# Shaping a minibinder against ribosomal protein uL14

An arginine reaches out from one strand of uL14, a protein of the large ribosomal subunit. It offers a partner two kinds of chemistry: a charged tip for hydrogen bonds and salt bridges, and a hydrocarbon stem to lean against. Our starting design, a 68-residue minibinder, meets it with a helix and an acidic loop.

Target sequence: MSKRGRGGSSGAKFRISLGLPVGAVINCADNTGAKNLYIISVKGIKGRLNRLPAAGVGDMVMATVRKGKPQLRKKVHPAVVIRQRKSYRRKDRVFLYFQDNAGVIVNNKGEMKGSAITGPVAMESADLWPRIASNAGSIA

Starting binder: ESAFELFLRIIAEADDDDDPDEFPFTKEQKEELAKLLSPEAQKKYRALVAKGKNPNQVIIVLIVEAQQ

Predicted starting complex, target first:
């Protein structure tokens, strides 16, 4: 579900369990000065009242900075989820989870606002977001 | 102050613990936010909470929808 494919007709995207409903707080793993992010919506999913939106690794969300530099707070930022604690299965039948939930702030094109990422980036996010992959120190 | 502005302020000023699954608005905060929504949105809020939907997630969806 991470999305509708980045450059192709898709159907090749593997659906994963979504660990981050709206209202979730995640760590901000970049060096923008945001400490954590509050998810308010998920890109590409219209909030329906009988079907509340949720995100997983690789999804772009709209978030607000709860803790961080004043110039980042009380504003809405696009962000990409790079780690989730909720376990999920990959196509090779491996189940995995990360030790935290984390995201990085991007612009609407998927270009990072920061220049560095702390901790690993899920392969799902790195595969979908080349600018995030280029700033990742490790990809899991 | 609009509902969306109050919403963002509450989130920025709230104490949090390390539980990322839910942001617990206080009862007072939810009531204050709900008052700033349209009468139709207030009706939806009450109906969905009465059906057992998570009030924190419902209020988020309604406030974001109102901003659209």
């Amino acid at each position: 579900m991470s999305k509708r494919g980045r450059g192709g007709s898709s159907g090749a995207k593997f659906r994963i369990s979504l660990g981050l409903p709206v209202g979730a707080v995640i760590n901000c793993a970049d060096n923008t000065g945001a400490k954590n992010l509050y998810i308010i919506s998920v890109k590409g999913i219209k909030g329906r009242l009988n079907r509340l939106p949720a995100a997983g690794v690789g999804d772009m969300v709209m978030a607000t900075v709860r803790k961080g530099k004043p110039q980042l707070r009380k504003k809405v930022h696009p962000a990409v989820v790079i780690r989730q604690r909720k376990s999920y299965r990959r196509k090779d039948r491996v189940f995995l989870y990360f030790q935290d939930n984390a995201g990085v702030i991007v612009n609407n094109k998927g270009e990072m606002k920061g220049s560095a990422i702390t901790g690993p980036v899920a392969m799902e996010s790195a595969d979908l977001w080349p600018r995030i992959a280029s700033n990742a120190g490790s990809i899991a | 102050e609009s509902a969306f502005e109050l919403f963002l302020r509450i989130i920025a000023e709230a104490d949090d613990d390390d539980d990322p699954d839910e942001f617990p608005f206080t009862k007072e905060q939810k009531e204050e936010l709900a008052k700033l929504l349209s009468p139709e949105a207030q009706k939806k809020y009450r109906a969905l909470v009465a059906k057992g939907k998570n009030p924190n997630q419902v209020i988020i969806v309604l406030i974001v929808e109102a901003q659209q």

All the structures and binding effects described here are computed predictions, not measurements.

The arginine is the target's Arg66, and it shares the site's strands with Tyr38, Ile40 and Thr64. The binder's helix 1 crosses this surface and reaches Lys74, while helices 3 and 4 meet the target loops carrying Val22, Leu49 and Leu52. Each trial makes one change to the working design, the best version so far, and is judged against it.

## Helices 3 and 4 at the target's loops

Trial 1 changes the binder's Gln57 to Trp. The glutamine, in helix 4, rests against the target's Val22 and Leu52. Compared with the working design, the variant is predicted to bind worse. Tryptophan keeps Leu52 but loses Val22, and the binder's Ile60 comes away from the target's Ile40. Although the neighbors are hydrophobic, a rigid double ring may be the wrong shape to fit between them.

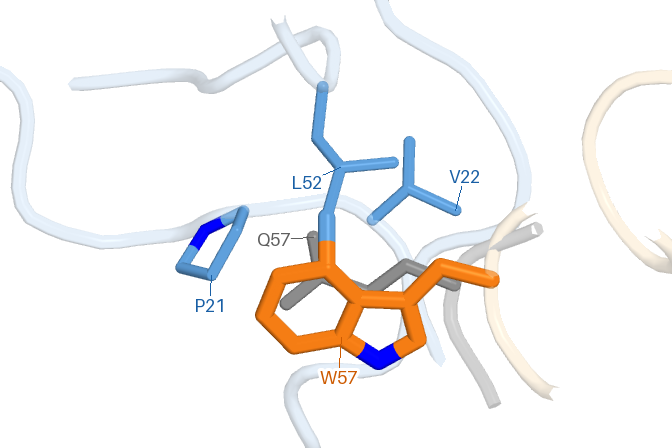
Gln57 to Trp near the target's Pro21, Val22 and Leu52, with the old side chain in gray, the new one in orange and target residues in blue. Here and below, any dashes link polar atoms that lie close in one sampled model; the description keeps to bonds found in a majority of the models.

Trial 2 takes Leu48 to Tyr in helix 3, where the leucine touches the target's Leu49. The result is a better predicted binder. Tyrosine still meets Leu49, and it also lies against the target's Asn50 and hydrogen bonds to it. Elsewhere, the binder's Phe7 and Phe25 gain contact with Tyr38, and its Val58 with Leu49. A ring with a polar tip plausibly suits a loop where a greasy residue sits next to an amide. Tyr48 joins the working design.

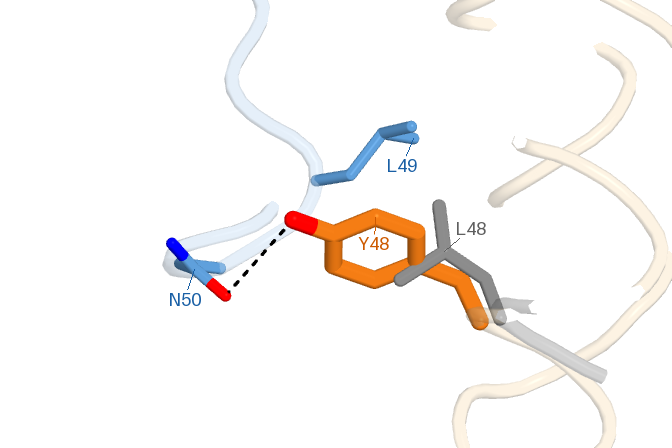
Leu48 to Tyr beside the target's Leu49 and Asn50.

## Helix 1 across the strands

Trial 3 changes the binder's Phe7 to Leu. The ring currently lies against the target's Tyr38 and Ile40. All told, the variant is predicted to bind about as well as before. Leucine makes no lasting contact with the target, and a few binder loop contacts fade too, including Phe25 with Tyr38. These interactions seem dispensable, but with nothing gained, Phe7 stays.

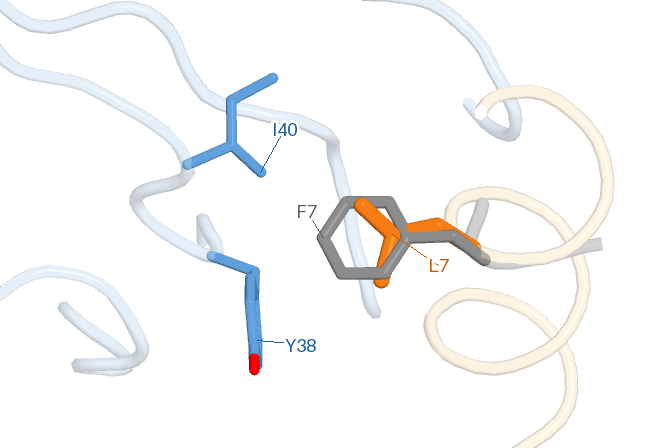
Phe7 to Leu with the target's Tyr38 and Ile40.

One turn along the helix, trial 4 tries Ile11 to Phe. The isoleucine nestles among the target's Tyr38, Thr64 and Arg66. Predicted binding drops sharply. Phenylalanine keeps Tyr38 and Thr64 but loses Arg66. The binder's Gln57 gains a hydrogen bond to the Val22 backbone, while its Leu8 leaves Val76 and its Asp21 loses a backbone hydrogen bond with Val25. The ring is probably too bulky here and shifts the surrounding interface.

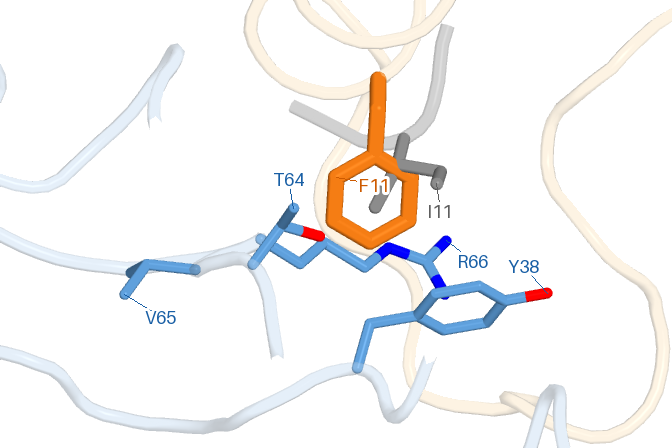
Ile11 to Phe among the target's Tyr38, Thr64, Val65 and Arg66.

## Around Val22 and Asn50

Trial 5 changes Glu22 to Gln in the binder's acidic loop. The glutamate only grazes the target's Gly23, Ala24 and Val25. Predicted affinity holds about steady. Glutamine finds no consistent partner, and since the original charge had no salt bridge to the target, removing it probably costs little. Glu22 is kept.

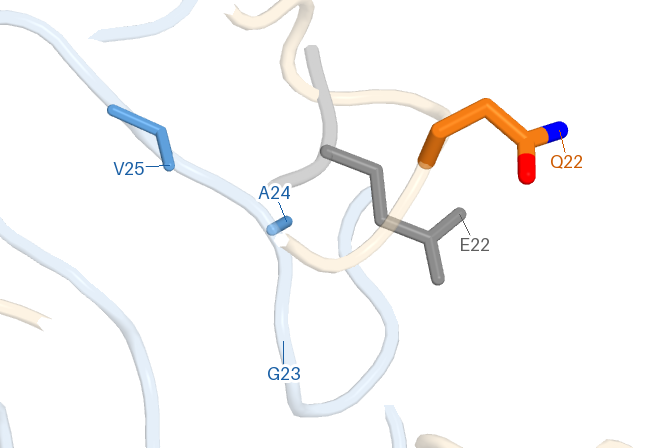
Glu22 to Gln near the target's Gly23, Ala24 and Val25.

Trial 6 turns to helix 4 with Ile60 to Asn. The isoleucine sits against the target's Val22, Tyr38 and Ile40. This variant shows a large loss in predicted affinity. It cannot be placed on the target with confidence, so there are no new contacts to interpret. One possibility is that a polar amide is costly to bury among these largely nonpolar side chains.

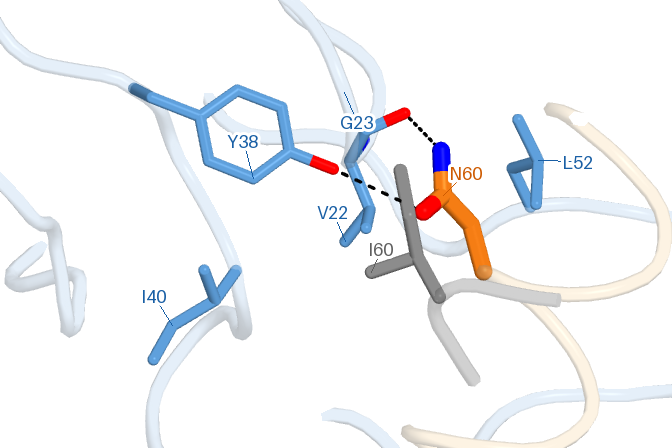
Ile60 to Asn with the target's Val22, Tyr38, Ile40 and Leu52.

Trial 7 changes Lys53 to Tyr in the loop before helix 4. The lysine lies along the target's Asn50 and hydrogen bonds to its backbone. Against the working design, the variant is predicted to bind far worse. Tyrosine still touches Asn50, but the hydrogen bond is gone. Other losses include the binder's Asp21 salt bridge to Arg85 and its Val61 contact with Pro53. A flexible lysine can probably reach the backbone carbonyl in a way that a stiff ring cannot.

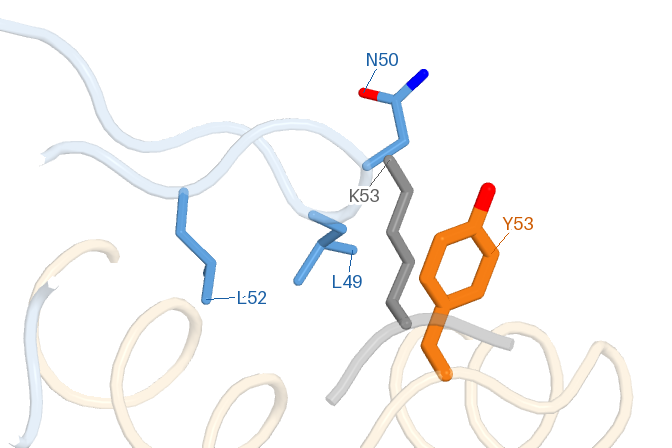
Lys53 to Tyr beside the target's Leu49, Asn50 and Leu52.

Trial 8 takes the binder's Gln57 to Asn, shortening the side chain that spans the target's Val22 and Leu52. The prediction is a much weaker binder. Asparagine reaches Leu52 but not Val22. The binder's Tyr48 also stops resting against Asn50, and Lys53 loses its hydrogen bond there. Both replacements at position 57 give up Val22, suggesting that glutamine's length and flexibility are what fit this gap.

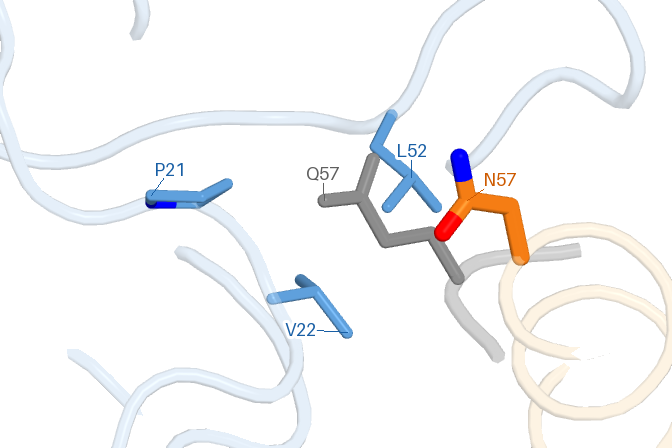
Gln57 to Asn near the target's Pro21, Val22 and Leu52.

## The Lys74 patch and the acidic loop

Trial 9 changes Leu8 to Tyr in helix 1. The leucine fits against the target's Thr64, Lys74 and Val76. On balance, the variant is predicted to bind more weakly. Tyrosine trades Val76 for Lys75, while the binder's Ile11 loses Thr64, Ala12 loses Lys74, and Glu13 loses its salt bridge to that lysine. The larger ring may be nudging the helix out of place.

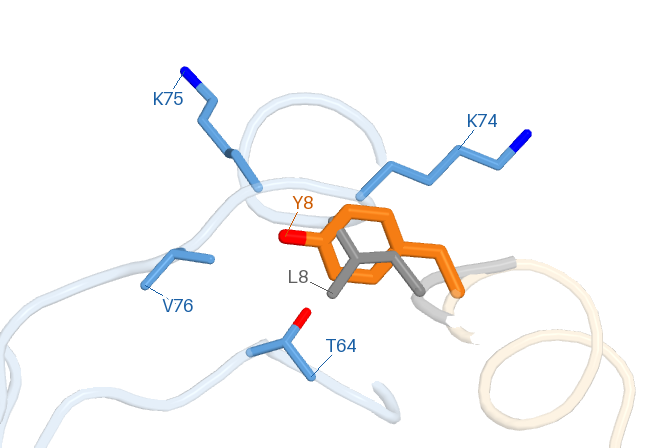
Leu8 to Tyr among the target's Thr64, Lys74, Lys75 and Val76.

Trial 10 puts a smaller residue against the same patch, with Leu8 to Val. The computed effect is a decrease in binding. Valine only brushes Thr64 and Lys74 and no longer reaches Val76. It is hydrophobic like leucine, but apparently too short to fill the space.

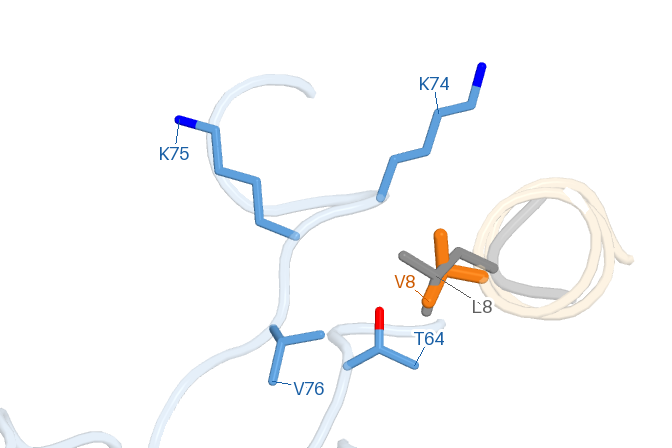
Leu8 to Val with the target's Thr64, Lys74, Lys75 and Val76.

Trial 11 changes Asp19 to Glu in the binder's acidic loop, where the aspartate has no persistent target partner at this stage. Predicted affinity declines. Glutamate finds no partner either, and the binder's Phe25 slips off Tyr38. That contact also disappeared in trial 3 without a clear penalty, so the contacts do not explain this result.

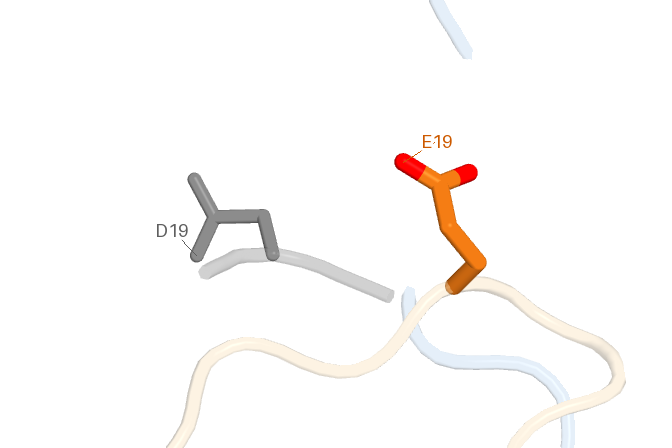
Asp19 to Glu, with the old binder overlaid on the new pose and no target residue close enough to draw.

Trial 12 tries Leu8 to Gln, again replacing the leucine that meets the target's Thr64, Lys74 and Val76. The variant registers a loss in predicted affinity. Glutamine hydrogen bonds to Thr64 and still touches Lys74, and the binder's Lys51 gains a hydrogen bond to Asn50. However, the Val76 contact goes, along with the Glu13 salt bridge and Gln57's contact with Val22. Taken together, the position 8 variants suggest that leucine's size and nonpolar surface are worth more here than an added hydrogen bond.

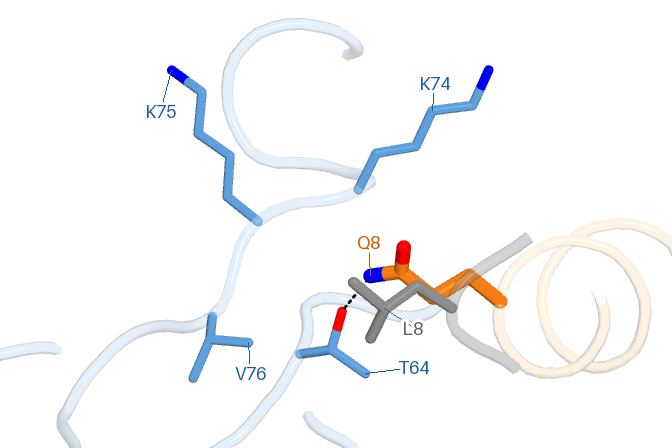
Leu8 to Gln beside the target's Thr64, Lys74, Lys75 and Val76.

Trial 13 changes the binder's Asp15 to Leu. This loop residue makes a backbone hydrogen bond with the target's Arg66. Relative to the working design, the variant is predicted to bind worse. Leucine has no stable target contact, and Phe25 again leaves Tyr38. The hydrogen bond alone is a doubtful explanation, as it too vanished in trial 3. Removing negative charge near a basic surface, or altering the loop's shape, may matter more.

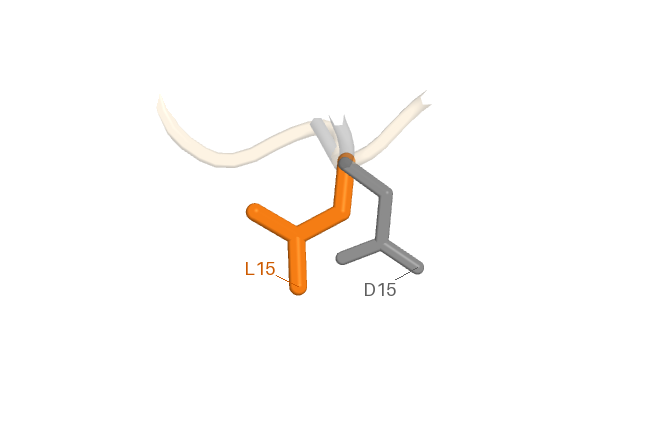
Asp15 to Leu, with no target residue near enough to show.

Next door, trial 14 takes the binder's Ala14 to His. The alanine makes only glancing contact with the target's Arg66. The outcome is no real change in predicted binding. Histidine stays similarly peripheral, but the loop exchanges partners. The binder's Asp19 gains a hydrogen bond to Asn36 and salt bridges to Arg66 and Lys67, while Asp15 loses its bond to Arg66 and Asp16 stops leaning on Lys67. These shifts may roughly cancel, and Ala14 stays.

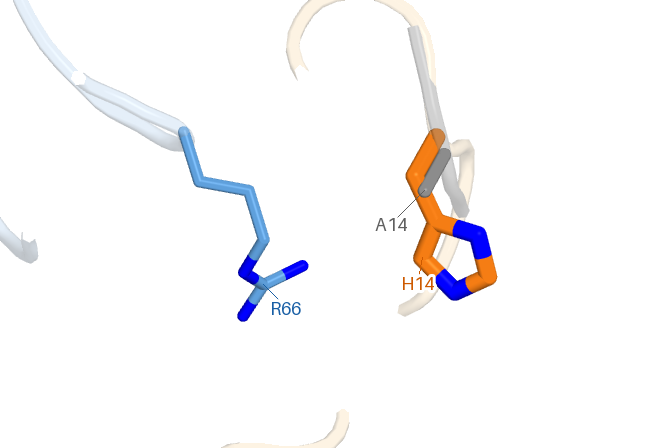
Ala14 to His next to the target's Arg66.

## Helix 4 opposite Ile40

Trial 15 changes the binder's Ile60 to Ala, trimming the side chain that meets the target's Val22, Tyr38 and Ile40. Overall, the variant is predicted to bind more strongly. Alanine only skims Val22 and Tyr38. In the binder's loop, Asp16 and Asp19 gain salt bridges to Arg66, and Asp19 hydrogen bonds to Asn36. Meanwhile Leu8 loses Val76, Asp15 its bond to Arg66, and Asp16 its close fit against Lys67.

Similar Asp19 contacts brought no net gain in trial 14, so they may not be the cause. A small, helix-friendly alanine perhaps lets the binder settle more comfortably, without burying a polar group as asparagine would. Ala60 enters the working design.

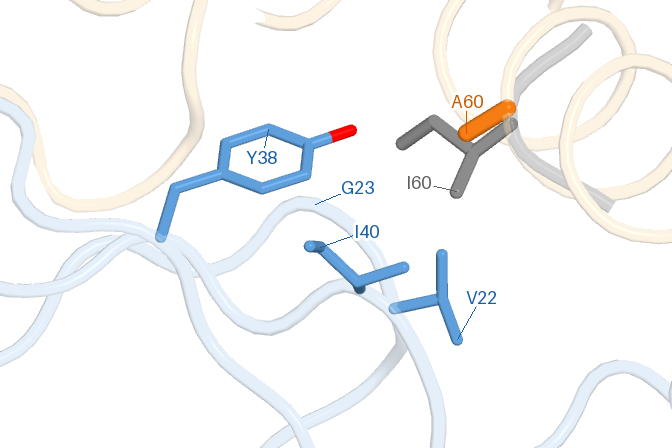
Ile60 to Ala with the target's Val22, Gly23, Tyr38 and Ile40.

Trial 16 changes Val64 to Gly, one turn further along helix 4, where the valine now lightly touches the target's Ile40. Computed binding decreases. Glycine remains at the fringe of Ile40. The binder's Leu8 regains Val76 and Tyr48 picks up the target's Arg48, but Ala12 loosens against Arg73, Glu13 against Lys74, and Asp19 loses Asn36. Glycine tends to destabilize helices, which may explain the loss better than any local contact.

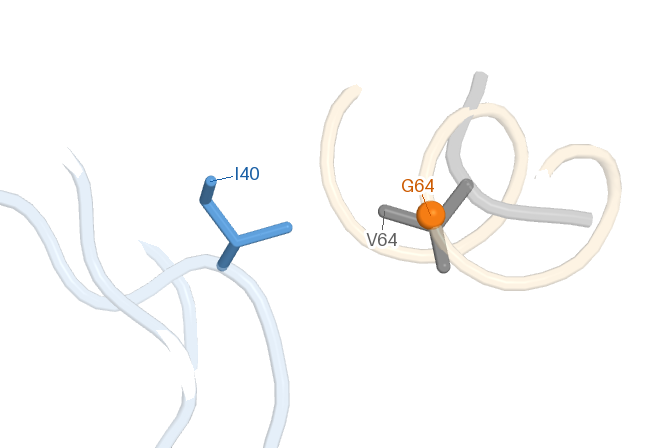
Val64 to Gly opposite the target's Ile40.

## The assembled interface

The best design carries two changes, Leu48 to Tyr and Ile60 to Ala. It is predicted to bind far better than the starting design, and its interface is modelled with confidence.

Final binder: ESAFELFLRIIAEADDDDDPDEFPFTKEQKEELAKLLSPEAQKKYRAYVAKGKNPNQVIAVLIVEAQQ

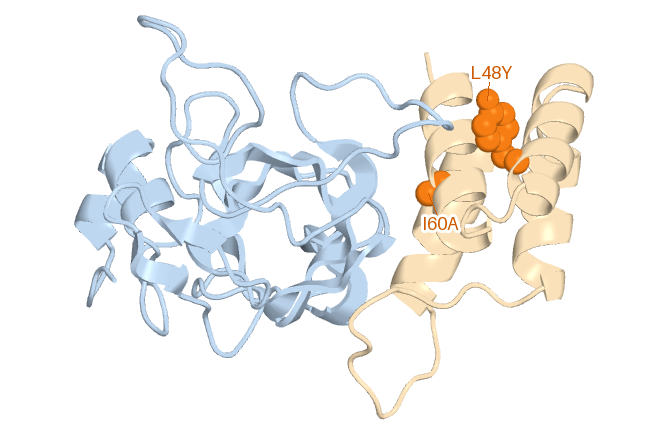
The final complex, with the target in pale blue, the binder in pale orange and the changed side chains as orange spheres.

## What uL14 asks of a binder

Along helix 1, the predictions favor medium-sized aliphatic side chains: Leu8 against the target's Thr64 and Lys74, and Ile11 against Tyr38, Thr64 and Arg66. Aromatic rings fare worse at both positions, as do valine and glutamine at position 8.

Around the target's Leu49 and Asn50, they favor side chains that combine close contact with hydrogen bonding. The binder's Tyr48 and Lys53 hold Asn50, while Gln57 touches Leu52 and, in the final model, bonds to the Val22 backbone. Position 60 does best with a small nonpolar residue.

In the acidic loop, the predictions favor keeping Asp15 and Asp19. In the final model, the binder's Asp16 and Asp19 pair with the target's Arg66 and Lys67, and Asp21 pairs with Arg85. Binder positions 7, 14 and 22 tolerate the changes tried.

The predictions argue most strongly against a bulky ring at position 11 or 53 and asparagine at 57 or 60. They also disfavor tryptophan at 57 and glycine at 64. On this surface, a side chain's fit appears to count for more than how much of the target it touches.